User: A phenylalanine on one of the target's helices offers its ring to the binder. The target is a nuclear transport factor 2 family protein from Gammaproteobacteria.

Target sequence: MQEKIPQQLALLYAKYVDDKEFDKMGAIMVDDVKMGSHGFGSNTLEEFKEQLKFLDTFSATMHLIGNQLGEWDGDNYSGETYCVASHIYEKDGVPHKMEMGIRYTDSISAVGDTYKYTERYLNVVWEQDLPLTMG

Starting minibinder: SDDDKGKKKLKLLFIVKKKGEEEPIKEELEEVPAEEMKEKVEELFKKYVGKNKDVSYKVRLSPDKVEFIVKNAGEPFTRLILIAILNKIEQMAK

Structure prediction before any mutation:
């Protein structure tokens, strides 16, 4: 049960971001969650939800969750989650994909009968922005 | 008509703060055509943000009053946010 929590939260994060269901983040994040990165960061859940609204400008996004390794110390989890995040838009009438390879550094803790992120740091490994060919 | 795309005039407020400075820098662009606005936004990012990790910024576009807020700017996410801003400007021009 506890061993599956880090994967479940990462999948829910990806779903809520890609479906633009930002108001659901409270189910997986504490109110004082710290979100970090170079160029994107927040110190509260409400601030993070406001920052995510920039995603409304993309016609689609896809956060593909992959490798995950970490460990529990009691009810506290520390680990890493791999993600490829794709953002679809038009650049001067041409479809484009801006894509990032990300290694999330994740902290999760028990909150009542559930588990929530307390911190997530986004370490960008690579990025590229390329035209798409439409089928 | 479709021939008038990019002629729609927009307003932009750009606020940038460097770490350790108390007063932010504020740039306001009024009544700028959308095509010109895209160029001006790229210039503002180059001038005040660049690859600098020690800045935070907010961009507000009117009339839609859409805001983009970034703390501790950085290369990959600054590029993503810039793309988002430019994409929104193009959408507003339609």
């Amino acid at each position: 049960m506890q061993e599956k929590i880090p994967q479940q939260l990462a999948l829910l994060y990806a779903k809520y971001v890609d479906d633009k269901e930002f108001d659901k983040m409270g189910a997986i994040m504490v109110d004082d969650v710290k979100m970090g990165s170079h160029g994107f960061g927040s110190n509260t859940l409400e601030e993070f939800k406001e920052q995510l609204k920039f995603l409304d400008t993309f016609s689609a996004t896809m956060h593909l969750i992959g490798n995950q390794l970490g460990e529990w110390d009691g009810d506290n989890y520390s680990g890493e989650t791999y993600c490829v995040a794709s953002h679809i838009y038009e650049k001067d009438g041409v479809p484009h994909k801006m894509e990032m390879g990300i290694r999330y550094t994740d902290s999760i803790s028990a909150v009542g009968d559930t588990y929530k992120y307390t911190e997530r740091y986004l370490n960008v490994v690579w990025e590229q922005d390329l035209p798409l060919t439409m089928g | 008509s479709d021939d008038d795309k990019g002629k729609k005039k927009l307003k932009l407020l750009f606020i940038v703060k460097k770490k350790g400075e108390e007063e932010p820098i504020k740039e306001e662009l009024e009544e700028v055509p959308a095509e010109e606005m895209k160029e001006k936004v790229e210039e503002l990012f180059k001038k005040y943000v660049g690859k600098n990790k020690d800045v935070s910024y907010k961009v507000r576009l009117s009339p839609d009053k859409v805001e983009f807020i970034v703390k501790n700017a950085g290369e990959p996410f600054t590029r993503l946010i810039l793309i988002a801003i430019l994409n929104k400007i193009e959408q507003m021009a339609k």

How do they meet?

Advisor: That ring, target Phe54, meets the binder's fourth strand and second helix. Every structure and binding effect here is predicted; no binder has been made or tested. Each candidate puts substitutions into the parent sequence, the best binder so far.

User: Is this binder improved by Ile69Leu + Ala73Leu + Ile81Leu + Glu90Arg?

Advisor: It appears not; predicted binding worsens. Binder Arg90 trades likely repulsion from target Asp92 for a salt bridge with target Glu90. However, binder Leu80 loses target Met100 and binder Asn87 loses target Tyr89, which may outweigh that gain.

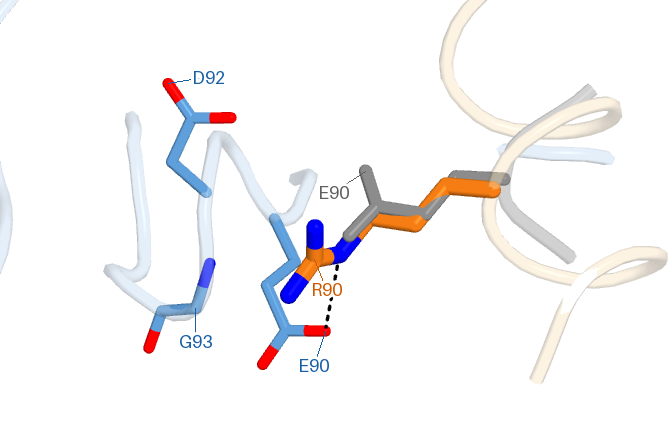
Glu90Arg near target Glu90 and Asp92, with the old side chain gray, the new one orange and target residues blue. Here and below, any dashes link polar atoms that lie close in one sampled model; some don't hold up in repeat predictions, and the text doesn't count them.

User: Verdict on Phe68Ser + Leu80Ile + Ile81Met?

Advisor: Strongly detrimental in the prediction, with no reliable placement of the binder. All three original side chains rest on target Phe54, so this probably disrupts a hydrophobic cluster.

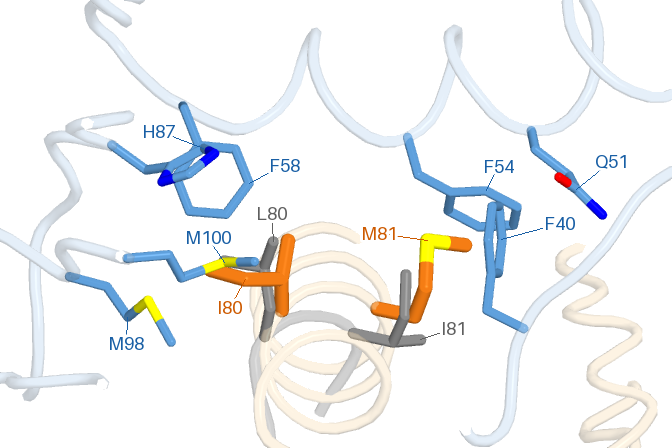
Leu80Ile and Ile81Met near target Phe54, Phe58 and His87.

User: Does binding rise after Val70Ala + Lys71Phe + Asn72Phe + Phe77Gly?

Advisor: No, it is predicted to stay about flat. The binder loses Lys71's salt bridge to target Glu47, Asn72's backbone hydrogen bond to target Gly39 and Phe77's packing, while the new rings only graze the target. The contacts don't explain this tolerance, and the parent stays.

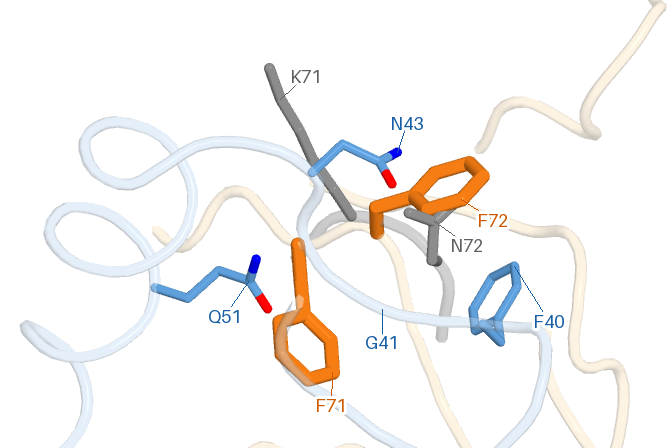
Lys71Phe and Asn72Phe near target Phe40 and Gln51, with the old binder overlaid on the new pose.

User: Does Ile69Phe + Val70Gly + Phe77Val improve it?

Advisor: It appears so in the prediction, and this becomes the parent. On the binder's strand, Phe69 lies against target Glu50 and Gln51, whereas isoleucine only brushed Gln51. That broader surface may offset Gly70's lost contact with target Gly39. The smaller Val77 still reaches target Phe40.

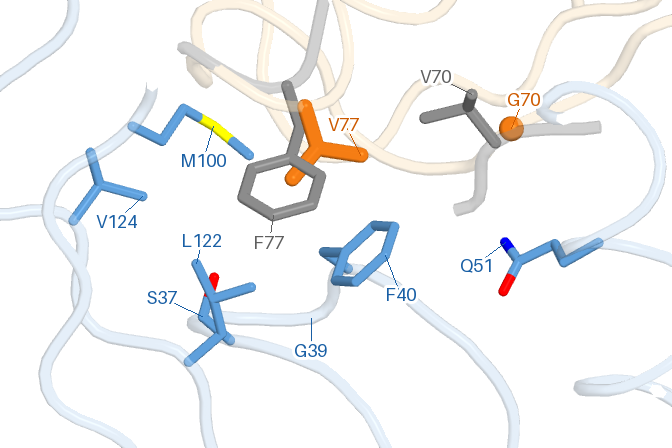
Phe77Val and Val70Gly near target Gly39 and Phe40.

User: Your verdict on Asn72Glu + Ala73Gly + Glu75Thr + Ile81Phe?

Advisor: Beneficial, as modelled, and all four carry forward. Binder Phe81 spans target Phe40 and Phe54, where isoleucine reached only Phe54. In the binder's loop, Glu72 and Thr75 both pack and hydrogen-bond with target His38, while Gly73 makes no lasting contact. Aromatic and polar gains may both contribute, though binder Phe69 loses its packing.

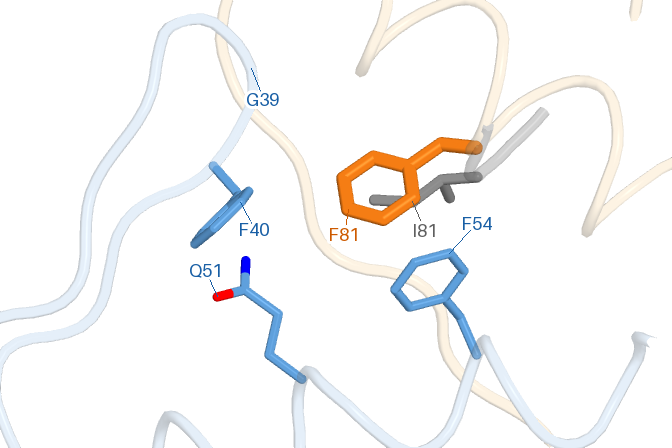
Ile81Phe near target Phe40 and Phe54.

User: Determine whether binding rises after Met37Leu + Val77Ile.

Advisor: No, predicted binding falls sharply. Binder position 37 stays off the interface. Ile77 adds contact with target Phe40, but binder Lys71 loses that ring and Glu72 lets go of target His38, suggesting an unsettled loop.

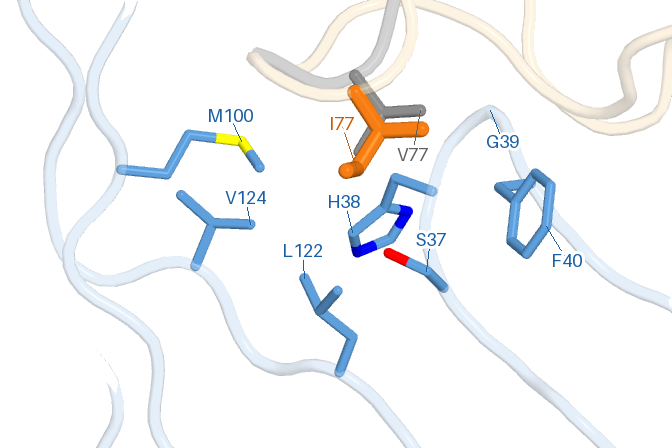
Val77Ile near target His38, Gly39 and Phe40.

User: Is the parent improved by Phe68Tyr + Phe69His + Lys71Arg + Leu80Val?

Advisor: It appears not; modelled binding is far worse. The shorter Val80 gains target Met100 but no longer reaches target His87. Tyr68 loses target Thr57, His69 loses the backbone hydrogen bond to target Gln51, and Arg71 leaves target Phe40. Any of these could matter.

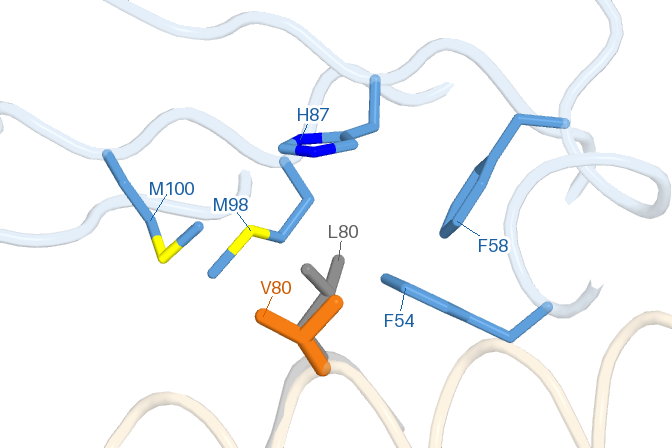
Leu80Val near target Phe54, His87 and Met100.

User: Verdict on Phe69Ile + Arg79Asp + Ile83Phe + Lys88Leu?

Advisor: Highly detrimental by prediction, leaving no trustworthy pose. Aspartate replaces the arginine paired with target Glu127, inviting repulsion. Phe83 may also be too bulky for isoleucine's place among target Phe58, Tyr89 and Met98.

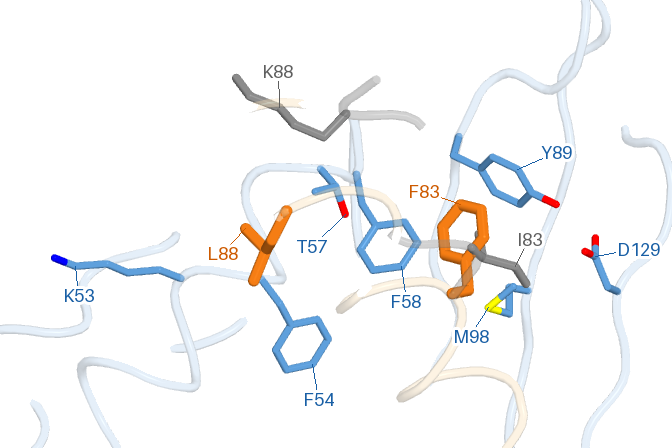
Ile83Phe and Lys88Leu near target Thr57, Phe58 and Tyr89.

User: Does binding rise with Lys65Gly + Glu67His + Pro76Ala?

Advisor: No, computed binding stays about level, so none is kept. Binder positions 65 and 67 have no stable target contact. Ala76 retains proline's contacts with target Val124 and Glu127 and adds Met100, while binder Asn87 loses target Tyr89.

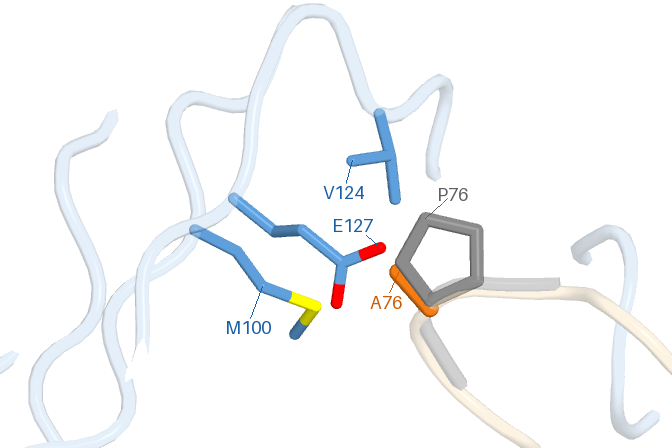
Pro76Ala near target Met100, Val124 and Glu127.

User: Is it improved by Glu67His + Lys94Arg?

Advisor: It appears so, computationally, and this is the new parent. His67 remains off the interface, and the binder's terminal Arg94 forms the same salt bridge to target Glu90 as lysine. Arginine can grip a carboxylate with paired hydrogen bonds, but the contacts don't explain the gain.

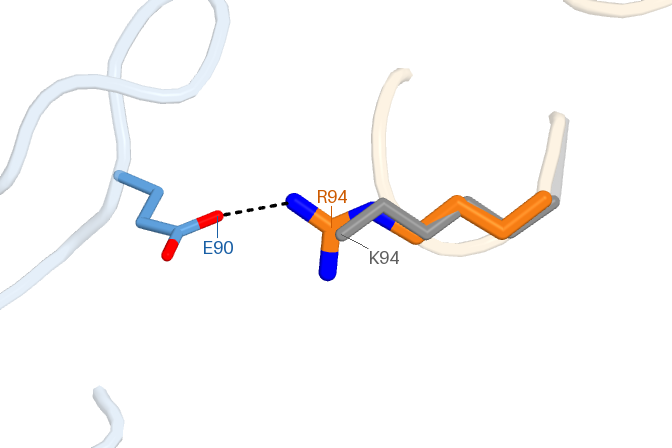
Lys94Arg beside target Glu90.

User: What is the verdict on Glu72Phe + Phe81Ile?

Advisor: Detrimental, the prediction says. Phe72 lies against target His38, but its ring cannot supply glutamate's hydrogen bond. Ile81 keeps target Phe54 and loses Phe40. Both changes undo contacts from an earlier gain, supporting their value as a pair.

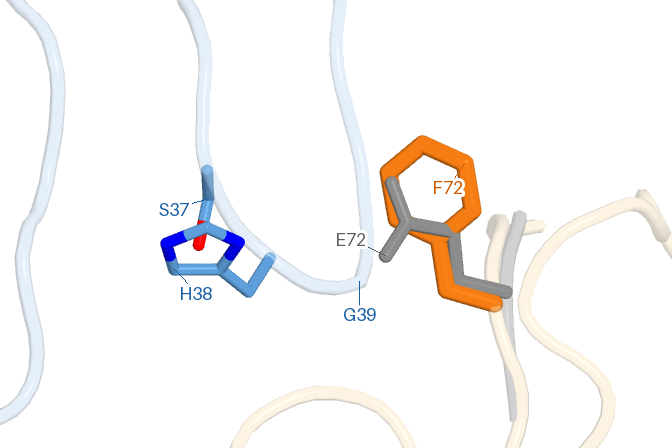
Glu72Phe near target His38 and Gly39.

User: Determine whether binding rises after Phe69Leu + Lys71Leu + Lys88His.

Advisor: No, it is expected to fall steeply. Leu69 loses target Glu50 and the backbone bond to Gln51. Leu71 gives up target Phe40 and the backbone pairing with Gly39, settling against Gly41, Ser42 and Gln51. His88 still meets target Thr57, so the strand changes seem the likelier cause.

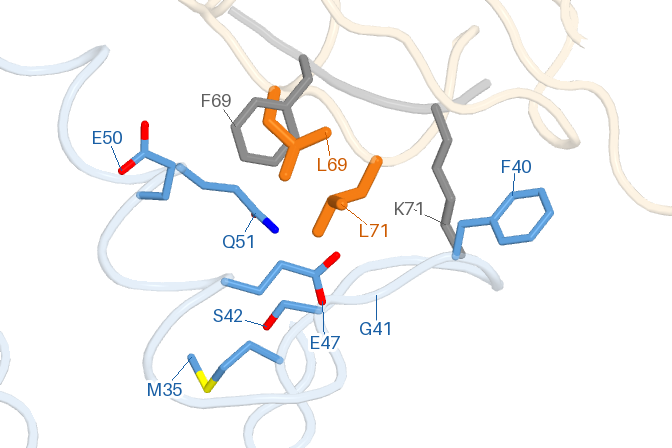
Lys71Leu and Phe69Leu near target Phe40, Gly41 and Gln51.

User: Is the binder improved by Thr75His + Pro76Tyr + Leu80Met?

Advisor: It appears not; predicted binding is much worse. Binder His75 and Glu72 both disengage from target His38. Tyr76 loses target Glu127, and Met80 swaps target Phe58 for Met100. Both the loop and the hydrophobic core seem disturbed.

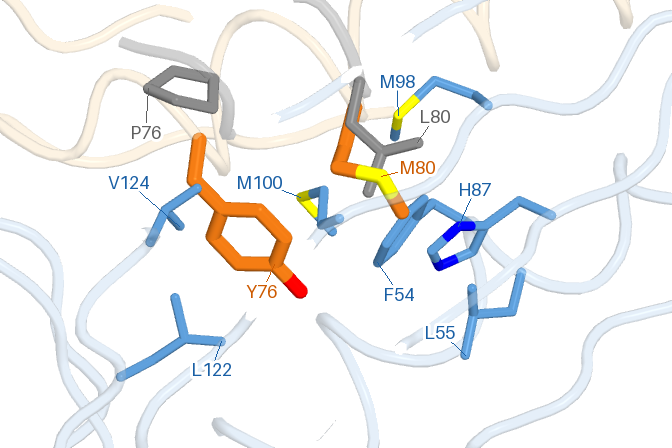
Leu80Met and Pro76Tyr near target Phe54, Met100 and Val124.

User: Verdict on Thr75Pro + Ala84Trp + Glu90Arg?

Advisor: Severely detrimental as modelled, with the binder's position uncertain. Proline lacks the hydrogen-bond donors threonine can offer target His38, and tryptophan probably crowds the spot where alanine sits against target Phe58.

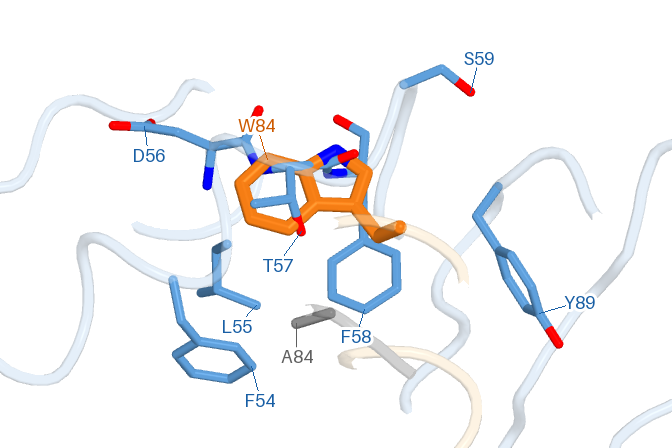
Ala84Trp near target Phe54, Thr57 and Phe58, overlaid on the earlier design's pose.

User: Does binding rise after Phe69Met + Leu80Phe + Asn87Asp + Lys88Glu?

Advisor: No, predicted binding drops heavily, and no dependable pose emerges. Phe80 may overfill leucine's pocket among target Phe54, Phe58, His87 and Met98. Unlike asparagine, Asp87 cannot donate a side-chain hydrogen bond to the backbone of target Thr57.

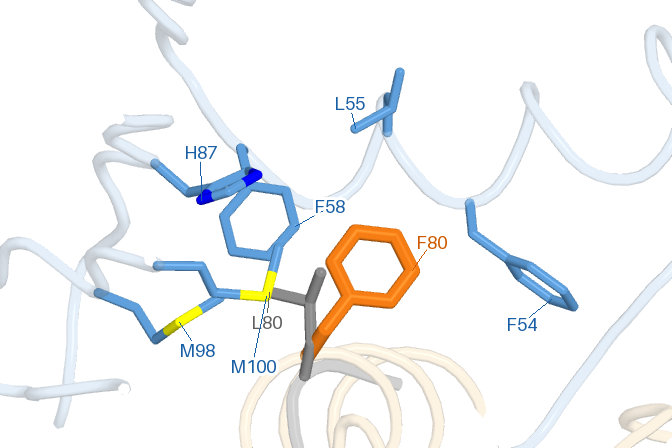
Leu80Phe near target Phe54, Phe58, His87 and Met98.

User: Does Lys38Asp + Leu80Ile + Phe81Ala improve it?

Advisor: It appears not; the prediction is far worse and the docking unresolved. Asp38 reverses the charge that pairs with target Asp92, Ile80 reshapes the central side chain, and Ala81 removes the ring between target Phe40 and Phe54. Their effects cannot be separated.

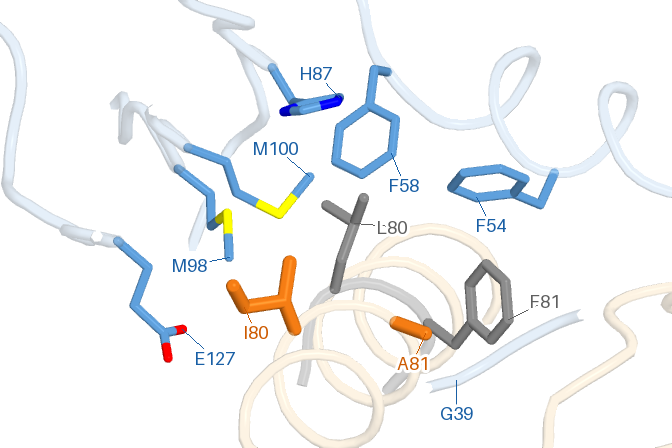
Leu80Ile and Phe81Ala near target Phe54 and Phe58, overlaid on the earlier design's pose.

User: Your verdict on Phe81Tyr + Ile83Ser + Asn87Arg?

Advisor: Very detrimental by prediction, with no convincing pose. Small, polar Ser83 likely leaves target Phe58, Tyr89 and Met98 poorly covered, and arginine may be too long for asparagine's bond to target Thr57.

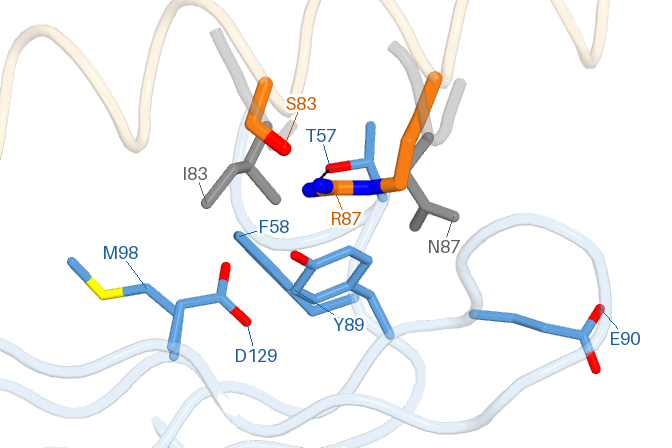
Asn87Arg and Ile83Ser near target Thr57, Phe58 and Tyr89.

User: Determine whether binding rises after Phe81Tyr + Glu90Asn + Arg94Phe.

Advisor: No, modelled binding falls a long way and the binder shifts. Tyr81 loses target Phe40, perhaps because its hydroxyl suits this nonpolar spot poorly. Asn90 loses the backbone bond to target Asp92, and Phe94 cannot form the salt bridge to target Glu90.

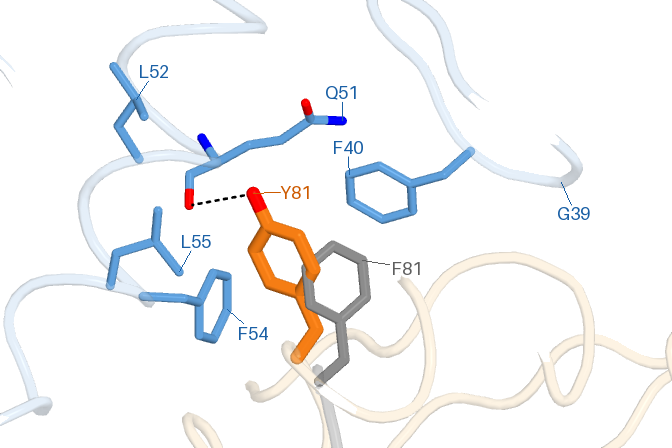
Phe81Tyr near target Phe40 and Phe54.

User: Which design comes out best?

Advisor: The parent carrying Glu67His + Ile69Phe + Val70Gly + Asn72Glu + Ala73Gly + Glu75Thr + Phe77Val + Ile81Phe + Lys94Arg. It is predicted to bind far better than the start, with a confidently modelled interface.

Final sequence: SDDDKGKKKLKLLFIVKKKGEEEPIKEELEEVPAEEMKEKVEELFKKYVGKNKDVSYKVRLSPDKVHFFGKEGGTPVTRLFLIAILNKIEQMAR

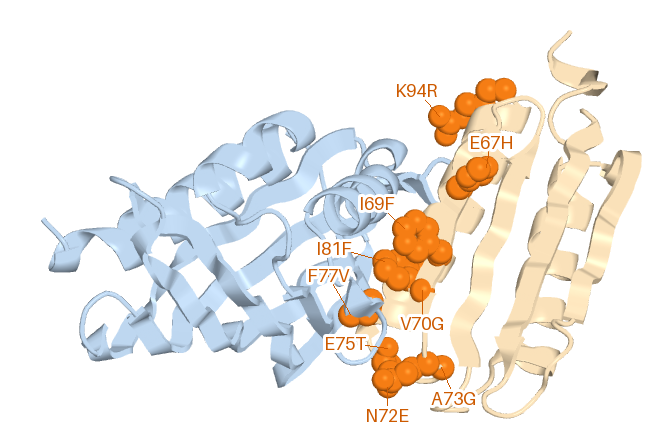
The final complex, with the target pale blue, the binder pale orange and side chains differing from the start as orange spheres.

User: What does this target want from a binder?

Advisor: The predictions favor a closely fitted hydrophobic core around target Phe54 and Phe58: binder Phe68, Leu80, Ile83 and a small Ala84, with Phe81 extending to target Phe40. Beside it, they favor Phe69 against target Gln51, Lys71 pairing through its backbone with target Gly39, and hydrogen-bonding side chains at binder 72 and 75 for target His38. Binder Asn87 and Gln91 bond to target Thr57's backbone, while positive binder residues 38, 79 and 94 meet target Asp92, Glu127 and Glu90, respectively.

Substitutions always come in groups, so individual preferences are inferences. Still, the predictions argue against replacing binder Leu80, adding bulk at 83 or 84, putting a hydroxyl on Phe81, reversing those positive charges, or loosening the loop's hold on target His38.